# Side-chain replacements in a minibinder against a putative pre-16S rRNA nuclease

A threonine on a short loop between two strands is the landmark of this site on a putative pre-16S rRNA nuclease from Micrococcales. It has an aspartate beside it, largely hydrophobic strands on either side and helices nearby.

Target sequence: MKKLGLDIGLARIGVALSVDTLAIPHSTVPNDAAAITAISSLYEEANAVCCYVGLPISLSGSKTASTQMAIDFASQLEACGLEVRLIDERLTSRQAAGNLRQAGKNSKQQKGIIDASAAAVILDFALSSEISGQLAGKTLEEVHD

The binder is a 65-residue miniprotein that meets this surface with two helices.

Starting binder sequence: HETKEEREERHRRTYERIIRDFFEGVKLARELEGDSETAKAIINYIKNRTRERLADLLEQIKREQ

Predicted starting complex, target first:
Amino acid sequence: MKKLGLDIGLARIGVALSVDTLAIPHSTVPNDAAAITAISSLYEEANAVCCYVGLPISLSGSKTASTQMAIDFASQLEACGLEVRLIDERLTSRQAAGNLRQAGKNSKQQKGIIDASAAAVILDFALSSEISGQLAGKTLEEVHD
Amino acid sequence: HETKEEREERHRRTYERIIRDFFEGVKLARELEGDSETAKAIINYIKNRTRERLADLLEQIKREQ
């Protein structure tokens, strides 16, 4: 069963797709008025069961404009019927640092894949955090608490 | 209490999963629409990630000896 990973940026959204426990960079989409529809279509086409959205909180734990943008995007996806979980990006950085550096060295000609690599980092962490088939991360309700 | 045999079997299953995910990931990368350079980049990402997963498994085995 497939899962999506999303990195919500101001201009572009990075997308990753799972193969069992392996996260793969997939694509990017513009972050514009059509973005919710585009992500919902990818979710349906993949027969995905969950969409993991990165939550960019400052190191101090303060919410930023980027944090709220990610929460708002996730809320819109949930309103469309998608299963959504939020992943604290502060938890992902150490696991993924080597992977991003290696991808950059070996794949610098592929800008689209580099853009999607942040989403793959988020998804990879989420997959490694799943316990006994239970989804990782927090629900939107848990984030507001 | 996990026995030595149970630990070795757990490590074997982890290794087999890592290898299976690698081949399935390469298969998916080849099925994605795009130019051959995009597929190569994704496959290189998968190779690098798989090397990391195998290295992590080796470190786990060493720690549990």

Every structure and outcome here reflects a computed view of the interface, and none comes from a laboratory measurement. Each design makes one or two replacements in the parent, meaning the best design so far, and is compared with it. Target residues are marked as such, and all others belong to the binder.

1. For the E24->L/R49->V design, the predicted verdict is strongly detrimental. In the parent, E24 on helix 1 rests against target V19, while R49 on helix 2 lies against target L22 and forms a salt bridge with target D124. With both made hydrophobic, the binder can no longer be placed reliably. Valine cannot supply the salt bridge, which is a plausible cause, but either replacement could be responsible.

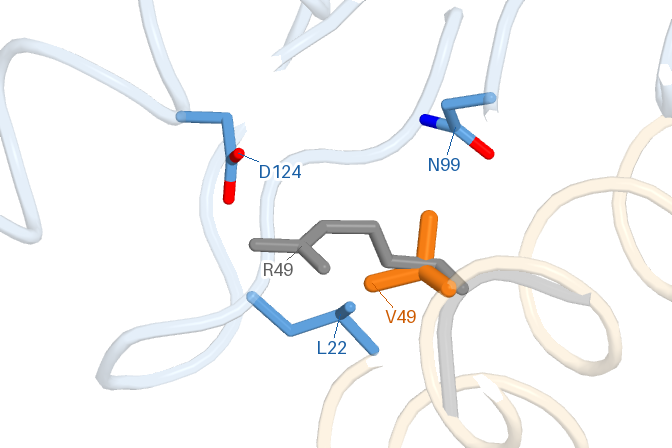
R49->V is laid onto the parent's pose, with the old side chain gray, the new one orange and target L22, N99 and D124 blue. These views use one predicted model apiece and draw its polar contacts as dashes; a bond that most other predictions lack is treated as absent in the text.

2. Modelling N48->Q against the target places it level with the parent. N48, on helix 2, only grazes target N99 and A103, and the longer glutamine finds no lasting partner. The position seems peripheral enough to accept either amide, and the parent is kept.

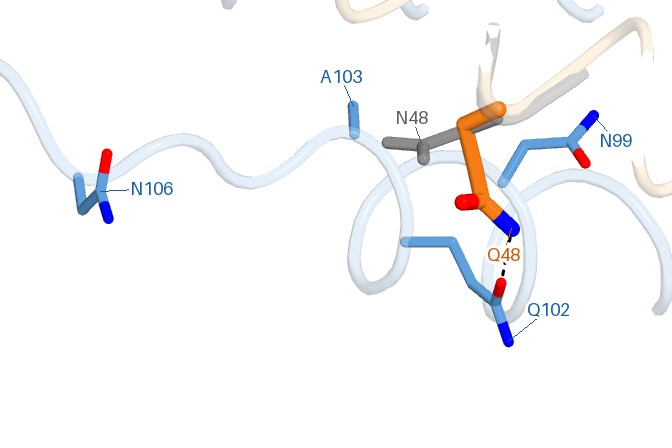
N48->Q is shown with target N99, Q102, A103 and N106.

3. What R53->Q does to predicted binding is reduce it sharply. R53 reaches from helix 2 to hydrogen-bond with target T21, the loop threonine, and the glutamine design has no dependable bound arrangement. Glutamine can also donate hydrogen bonds, so the result suggests that arginine's reach or positive charge matters here. R53 stays.

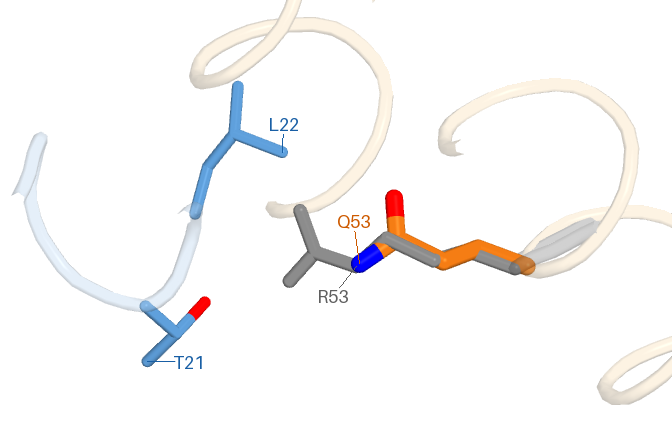
R53->Q is laid onto the parent's pose beside target T21 and L22.

4. The next design is D21->E/F23->P. Predicted verdict: a large loss. On helix 1, D21 hydrogen-bonds with target T21 and touches target D20 and L22, whereas F23 has no regular contact. The new design cannot be positioned with confidence. Proline lacks the backbone NH that a helix uses for hydrogen bonding, so damage to helix 1 is a reasonable inference, although the two replacements are not separated here.

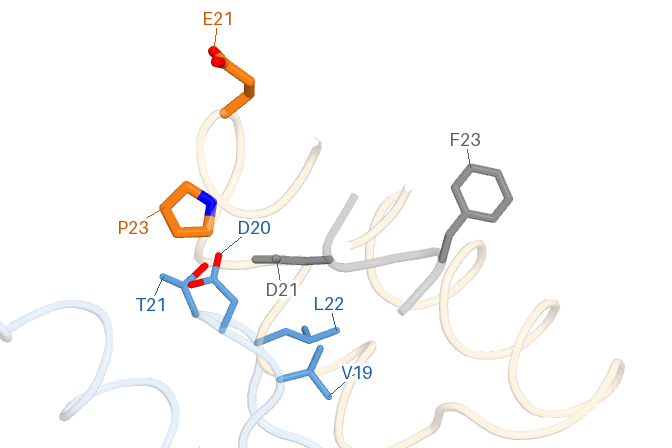
D21->E/F23->P is laid onto the parent's pose near target V19, D20, T21 and L22.

5. In the computational screen, I42->V is predicted to leave binding about unchanged. This helix 2 residue sits against target I113 both before and after. Valine is one carbon smaller but still branched and hydrophobic, which appears sufficient for the contact. The parent keeps I42.

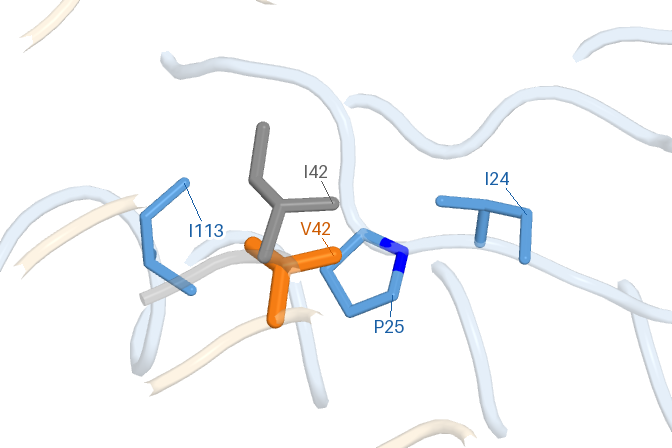
I42->V is shown with target I24, P25 and I113.

6. For E37->L/N48->Q, the computed verdict is severely detrimental. Both parent residues lie on helix 2 and only skim the surface, E37 at target Q110 and N48 at target N99 and A103. No convincing complex emerges after the change. Because N48->Q alone is neutral, suspicion falls on E37->L, by itself or in combination. Such faint contacts do not explain so large a loss.

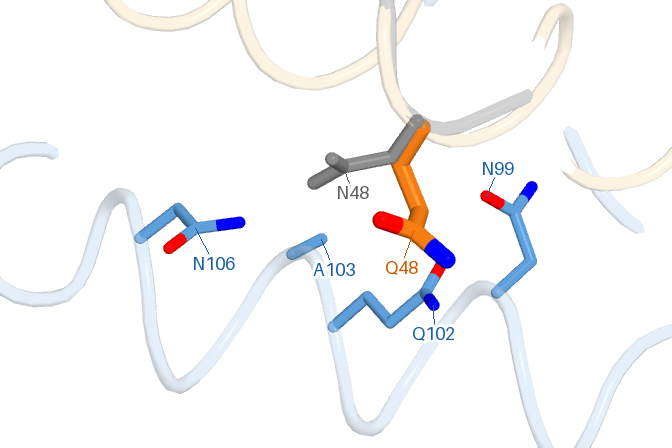
N48->Q is laid onto the parent's pose near target N99, Q102, A103 and N106.

7. Modelling L28->I places it above the parent. L28, on helix 1, lies against target L17 and V19, while isoleucine meets target I24 on the other strand. Helix 2 also gains contacts, I42 with target P25 and Y45 with target S117. Branching closer to the backbone may let both helices settle more snugly on this largely hydrophobic surface. This design becomes the parent.

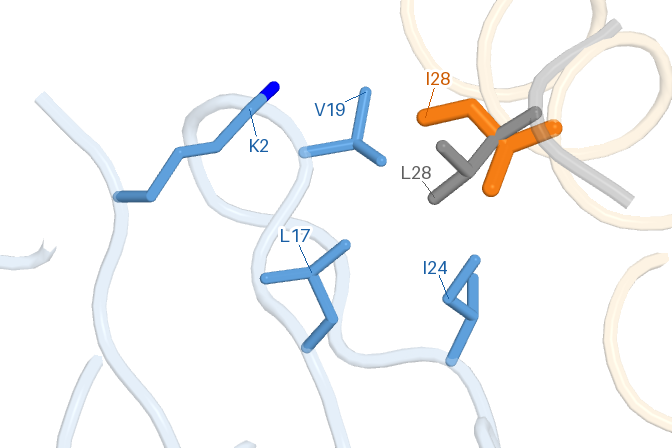
L28->I is shown with target K2, L17, V19 and I24.

8. What F22->H/G25->A does to predicted binding is improve it. Both positions are on helix 1, and residue 22 only brushes target L22 with either ring. G25 hardly reaches target V19 and I24, but alanine's methyl group nestles against both. Filling that gap, along with alanine's greater preference for helices, is the likelier explanation, though neither replacement is tested alone. Both are carried forward.

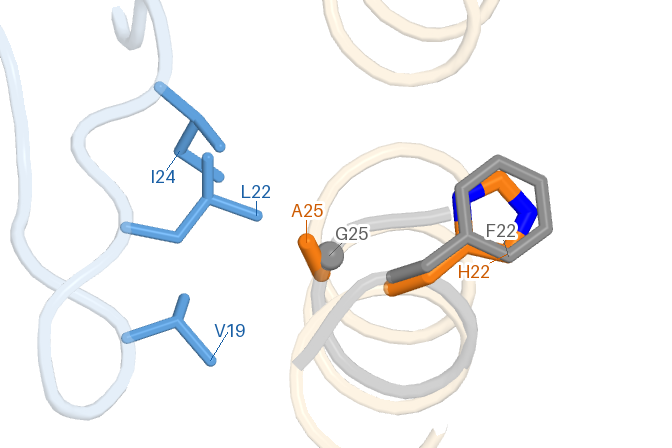
F22->H/G25->A is shown with target V19, L22 and I24.

9. Next comes R20->N. Predicted verdict: neutral. In this parent, R20 on helix 1 makes only glancing contact with target D20, and the shorter asparagine makes none that persists. Nearby, D21 picks up a hydrogen bond to target T21. Little seems to depend on the arginine in this setting, and the parent is unchanged.

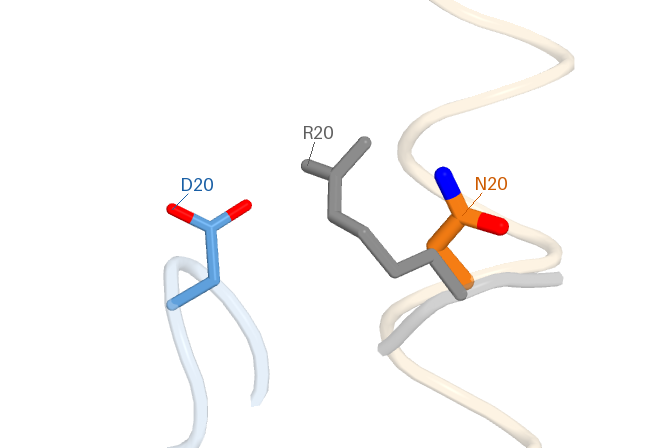
R20->N is shown with target D20.

10. In the screen, E24->Y/L32->Y is predicted to weaken binding greatly. In the current parent, E24 forms a salt bridge with target K2 and touches target V19, and tyrosine keeps only the second contact. Further along helix 1, L32 rests on target H26, whereas Y32 merely skims target L17 and H26. The lost charge pair and the looser packing may both contribute, and the larger rings bring no closer fit.

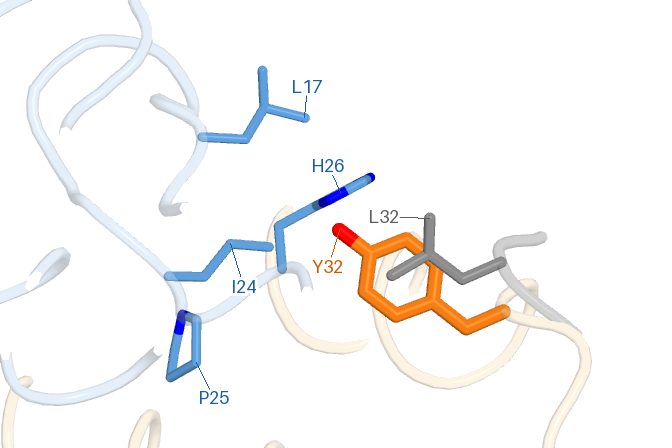
L32->Y is shown with target L17, I24, P25 and H26.

11. For D21->L/A41->R, the predicted verdict is heavily detrimental. D21 lies against target D20 and L22, and A41 on helix 2 sits against target I113. The altered binder has no reliable placement. Leucine removes a close pairing of negative charges but cannot hydrogen-bond to the loop through its side chain, while arginine brings bulk and charge to a small hydrophobic contact. Either could account for the loss.

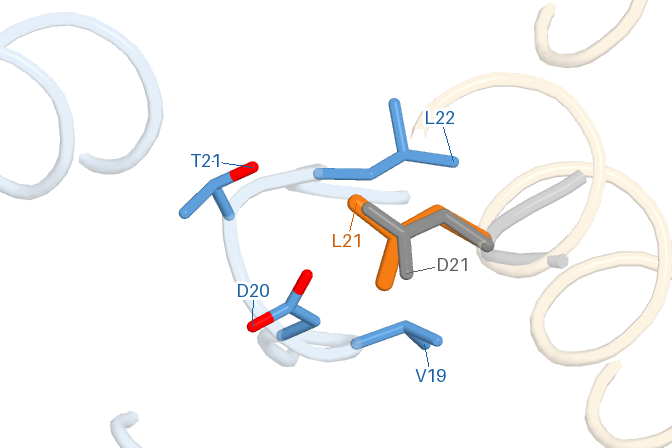
D21->L is laid onto the parent's pose near target V19, D20, T21 and L22.

12. Modelling D21->E/E33->Y places it above the parent. E21 remains near the like charge of target D20, but with one more methylene it hydrogen-bonds to both the side chain and the backbone of target T21. Also on helix 1, E33 has no lasting partner, while Y33 hydrogen-bonds to the backbone of target H26. Meanwhile R17 trades its salt bridge with target D20 for a hydrogen bond to target T21. Longer reach plausibly helps at both replaced positions, so neither gets sole credit, and both enter the parent. The acceptance of E21 also supports proline as the problem in design 4.

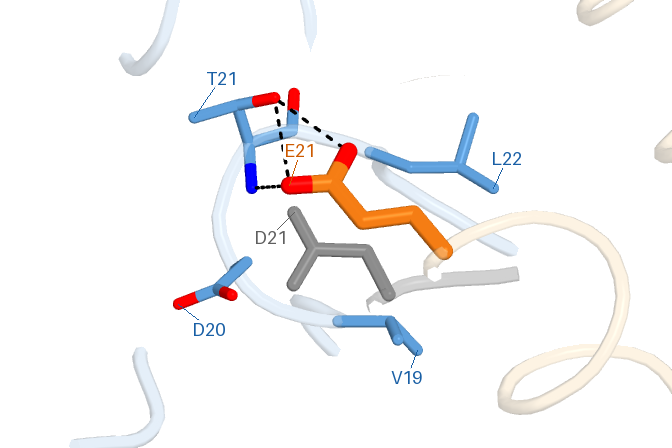
D21->E is shown with target V19, D20, T21 and L22.

13. The expected effect of R49->I/R53->M on binding is to reduce it drastically. R49 supplies the salt bridge to target D124, and R53 hydrogen-bonds with target T21 while lying along target L22. Their hydrophobic substitutes can make neither polar link, and no trustworthy complex results. This agrees with designs 1 and 3, although losing R53 might be enough by itself.

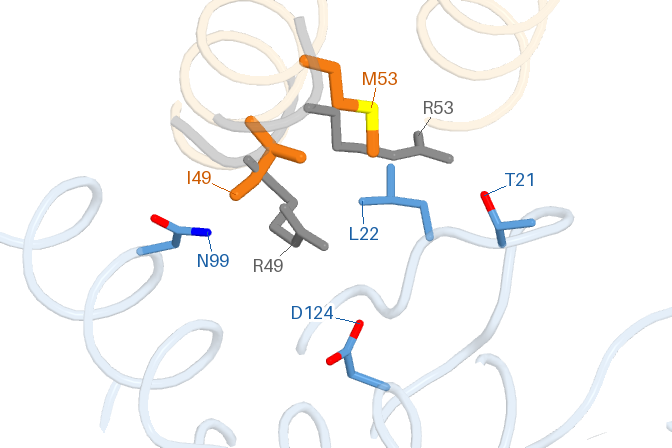
R49->I/R53->M is shown with target T21, L22, N99 and D124.

14. The next design is E24->D/E52->S. Computed verdict: neutral. The shorter D24 leaves target V19 and sits near the negative charge of target D20, while position 52 on helix 2 has no consistent contact either way. Elsewhere, A25 loses target I24, but I28 gains target V19 and T38 gains target I113. These shifts may roughly cancel, and neither replacement is kept.

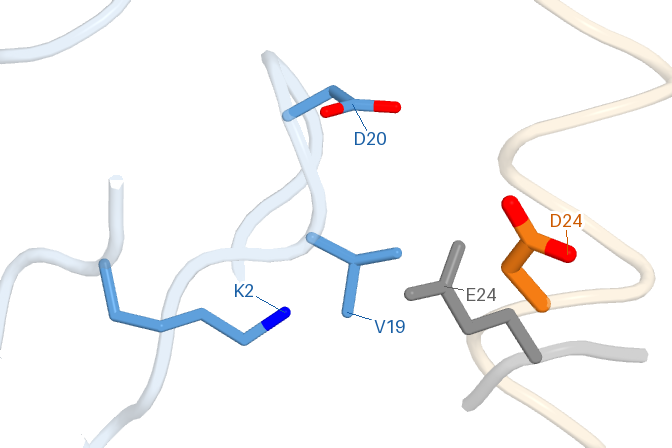
E24->D is shown with target K2, V19 and D20.

15. In the screen, A25->M/Y33->H is predicted to weaken binding severely. A25 fits against target V19 and I24, and Y33 reaches the backbone of target H26. With both replaced, the binder's position becomes uncertain. Methionine may overfill a space that suits a methyl group, and histidine may fall short of the hydrogen bond, but their effects cannot be told apart.

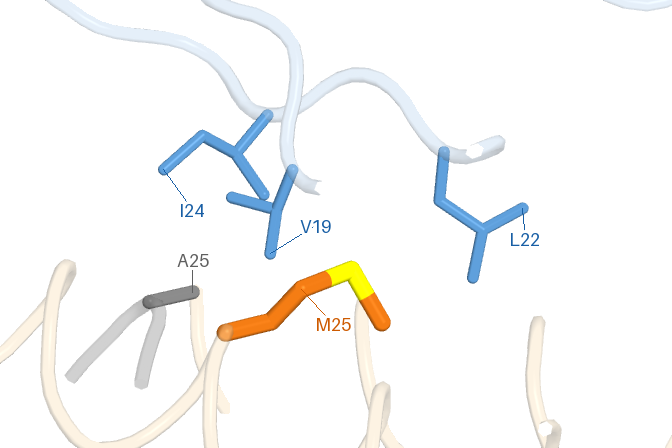
A25->M is shown with target V19, L22 and I24.

16. For R17->Q, the predicted verdict is inconsequential. R17, on helix 1, leans on target T21 and hydrogen-bonds to it, whereas glutamine scarcely reaches it. E21 and R53 also bond to that threonine in the parent, which may make R17 dispensable. It is retained, but the contrast with design 3 is instructive: the same replacement beside the same target residue can have very different costs.

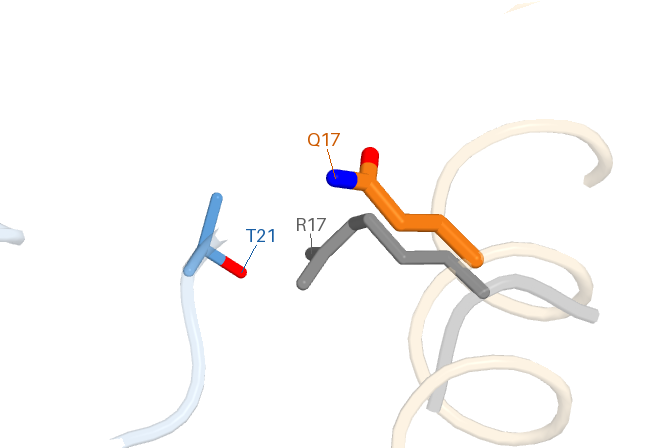
R17->Q is shown with target T21.

17. Modelling R20->H/E21->M places it far below the parent. R20 now has a salt bridge with target D20, which histidine loses. M21 lies against target V19, D20 and L22 but gives up glutamate's hydrogen bonds to target T21. The binder shifts: R17 moves from target T21 to target D20, Y33 gains a bond to the backbone of target P25, and Y45 loses target P25 and S117. Since an earlier parent tolerates R20->N, the lost E21 bonds are the likelier cause, though that parent lacks the R20 salt bridge.

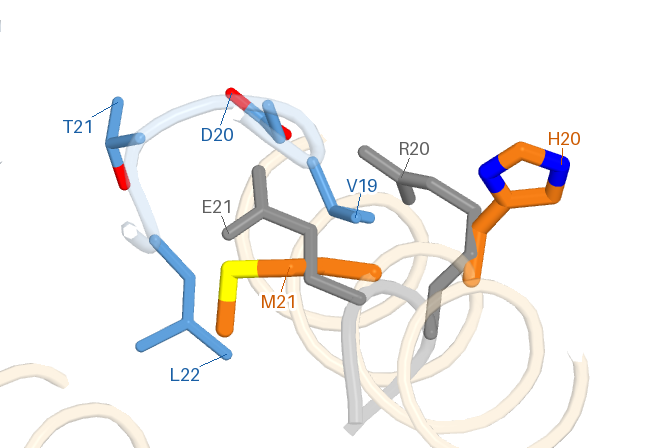
R20->H/E21->M is shown with target V19, D20, T21 and L22.

18. What I46->L/E52->P does to predicted binding is reduce it steeply. I46 presses against target I24, E52 has no stable contact, and the new design finds no well-defined position. A proline directly before R53 probably distorts helix 2, especially as serine is tolerated there in design 14. A poorer fit for leucine cannot be excluded.

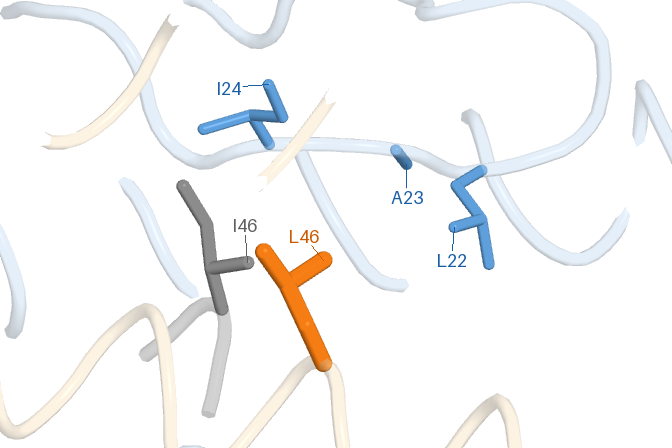
I46->L is shown with target L22, A23 and I24.

The best design overall is design 12, which carries D21->E/F22->H/G25->A/L28->I/E33->Y. It is predicted to bind far better than the starting design, and its interface is modelled with confidence.

Final binder sequence: HETKEEREERHRRTYERIIREHFEAVKIARELYGDSETAKAIINYIKNRTRERLADLLEQIKREQ

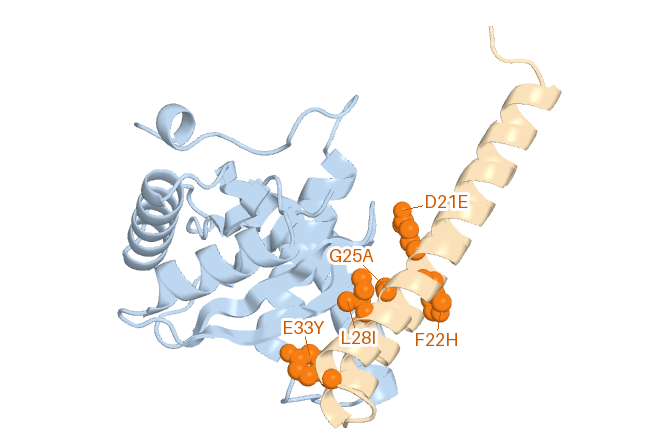
The final complex is shown with the target pale blue, the binder pale orange and the side chains that differ from the start as orange spheres.

The predictions favor a binder that hydrogen-bonds to target T21 with long polar side chains, glutamate at 21 and arginine at 53. R53 has the most direct support, while R17 appears replaceable. The favored design also pairs R49 with target D124, R20 with target D20 and Y33 with the backbone of target H26, although the evidence for these links comes from paired replacements. At 24, only acidic side chains appear in designs that fare well.

Over the target's strands, the predictions favor closely fitted hydrophobic residues: alanine at 25 against target V19 and I24, and isoleucine at 28, whose own contacts vary between designs. The rest of the packing comes from L32 on target H26, I46 on target I24, A41 and either isoleucine or valine at 42 on target I113, and Y45 across target P25, S117 and A120.

With the caution due to paired replacements, the predictions argue against proline within either helix, hydrophobic substitutes at 21, 24, 37, 49 or 53, and much bulkier side chains at 25, 32 or 41.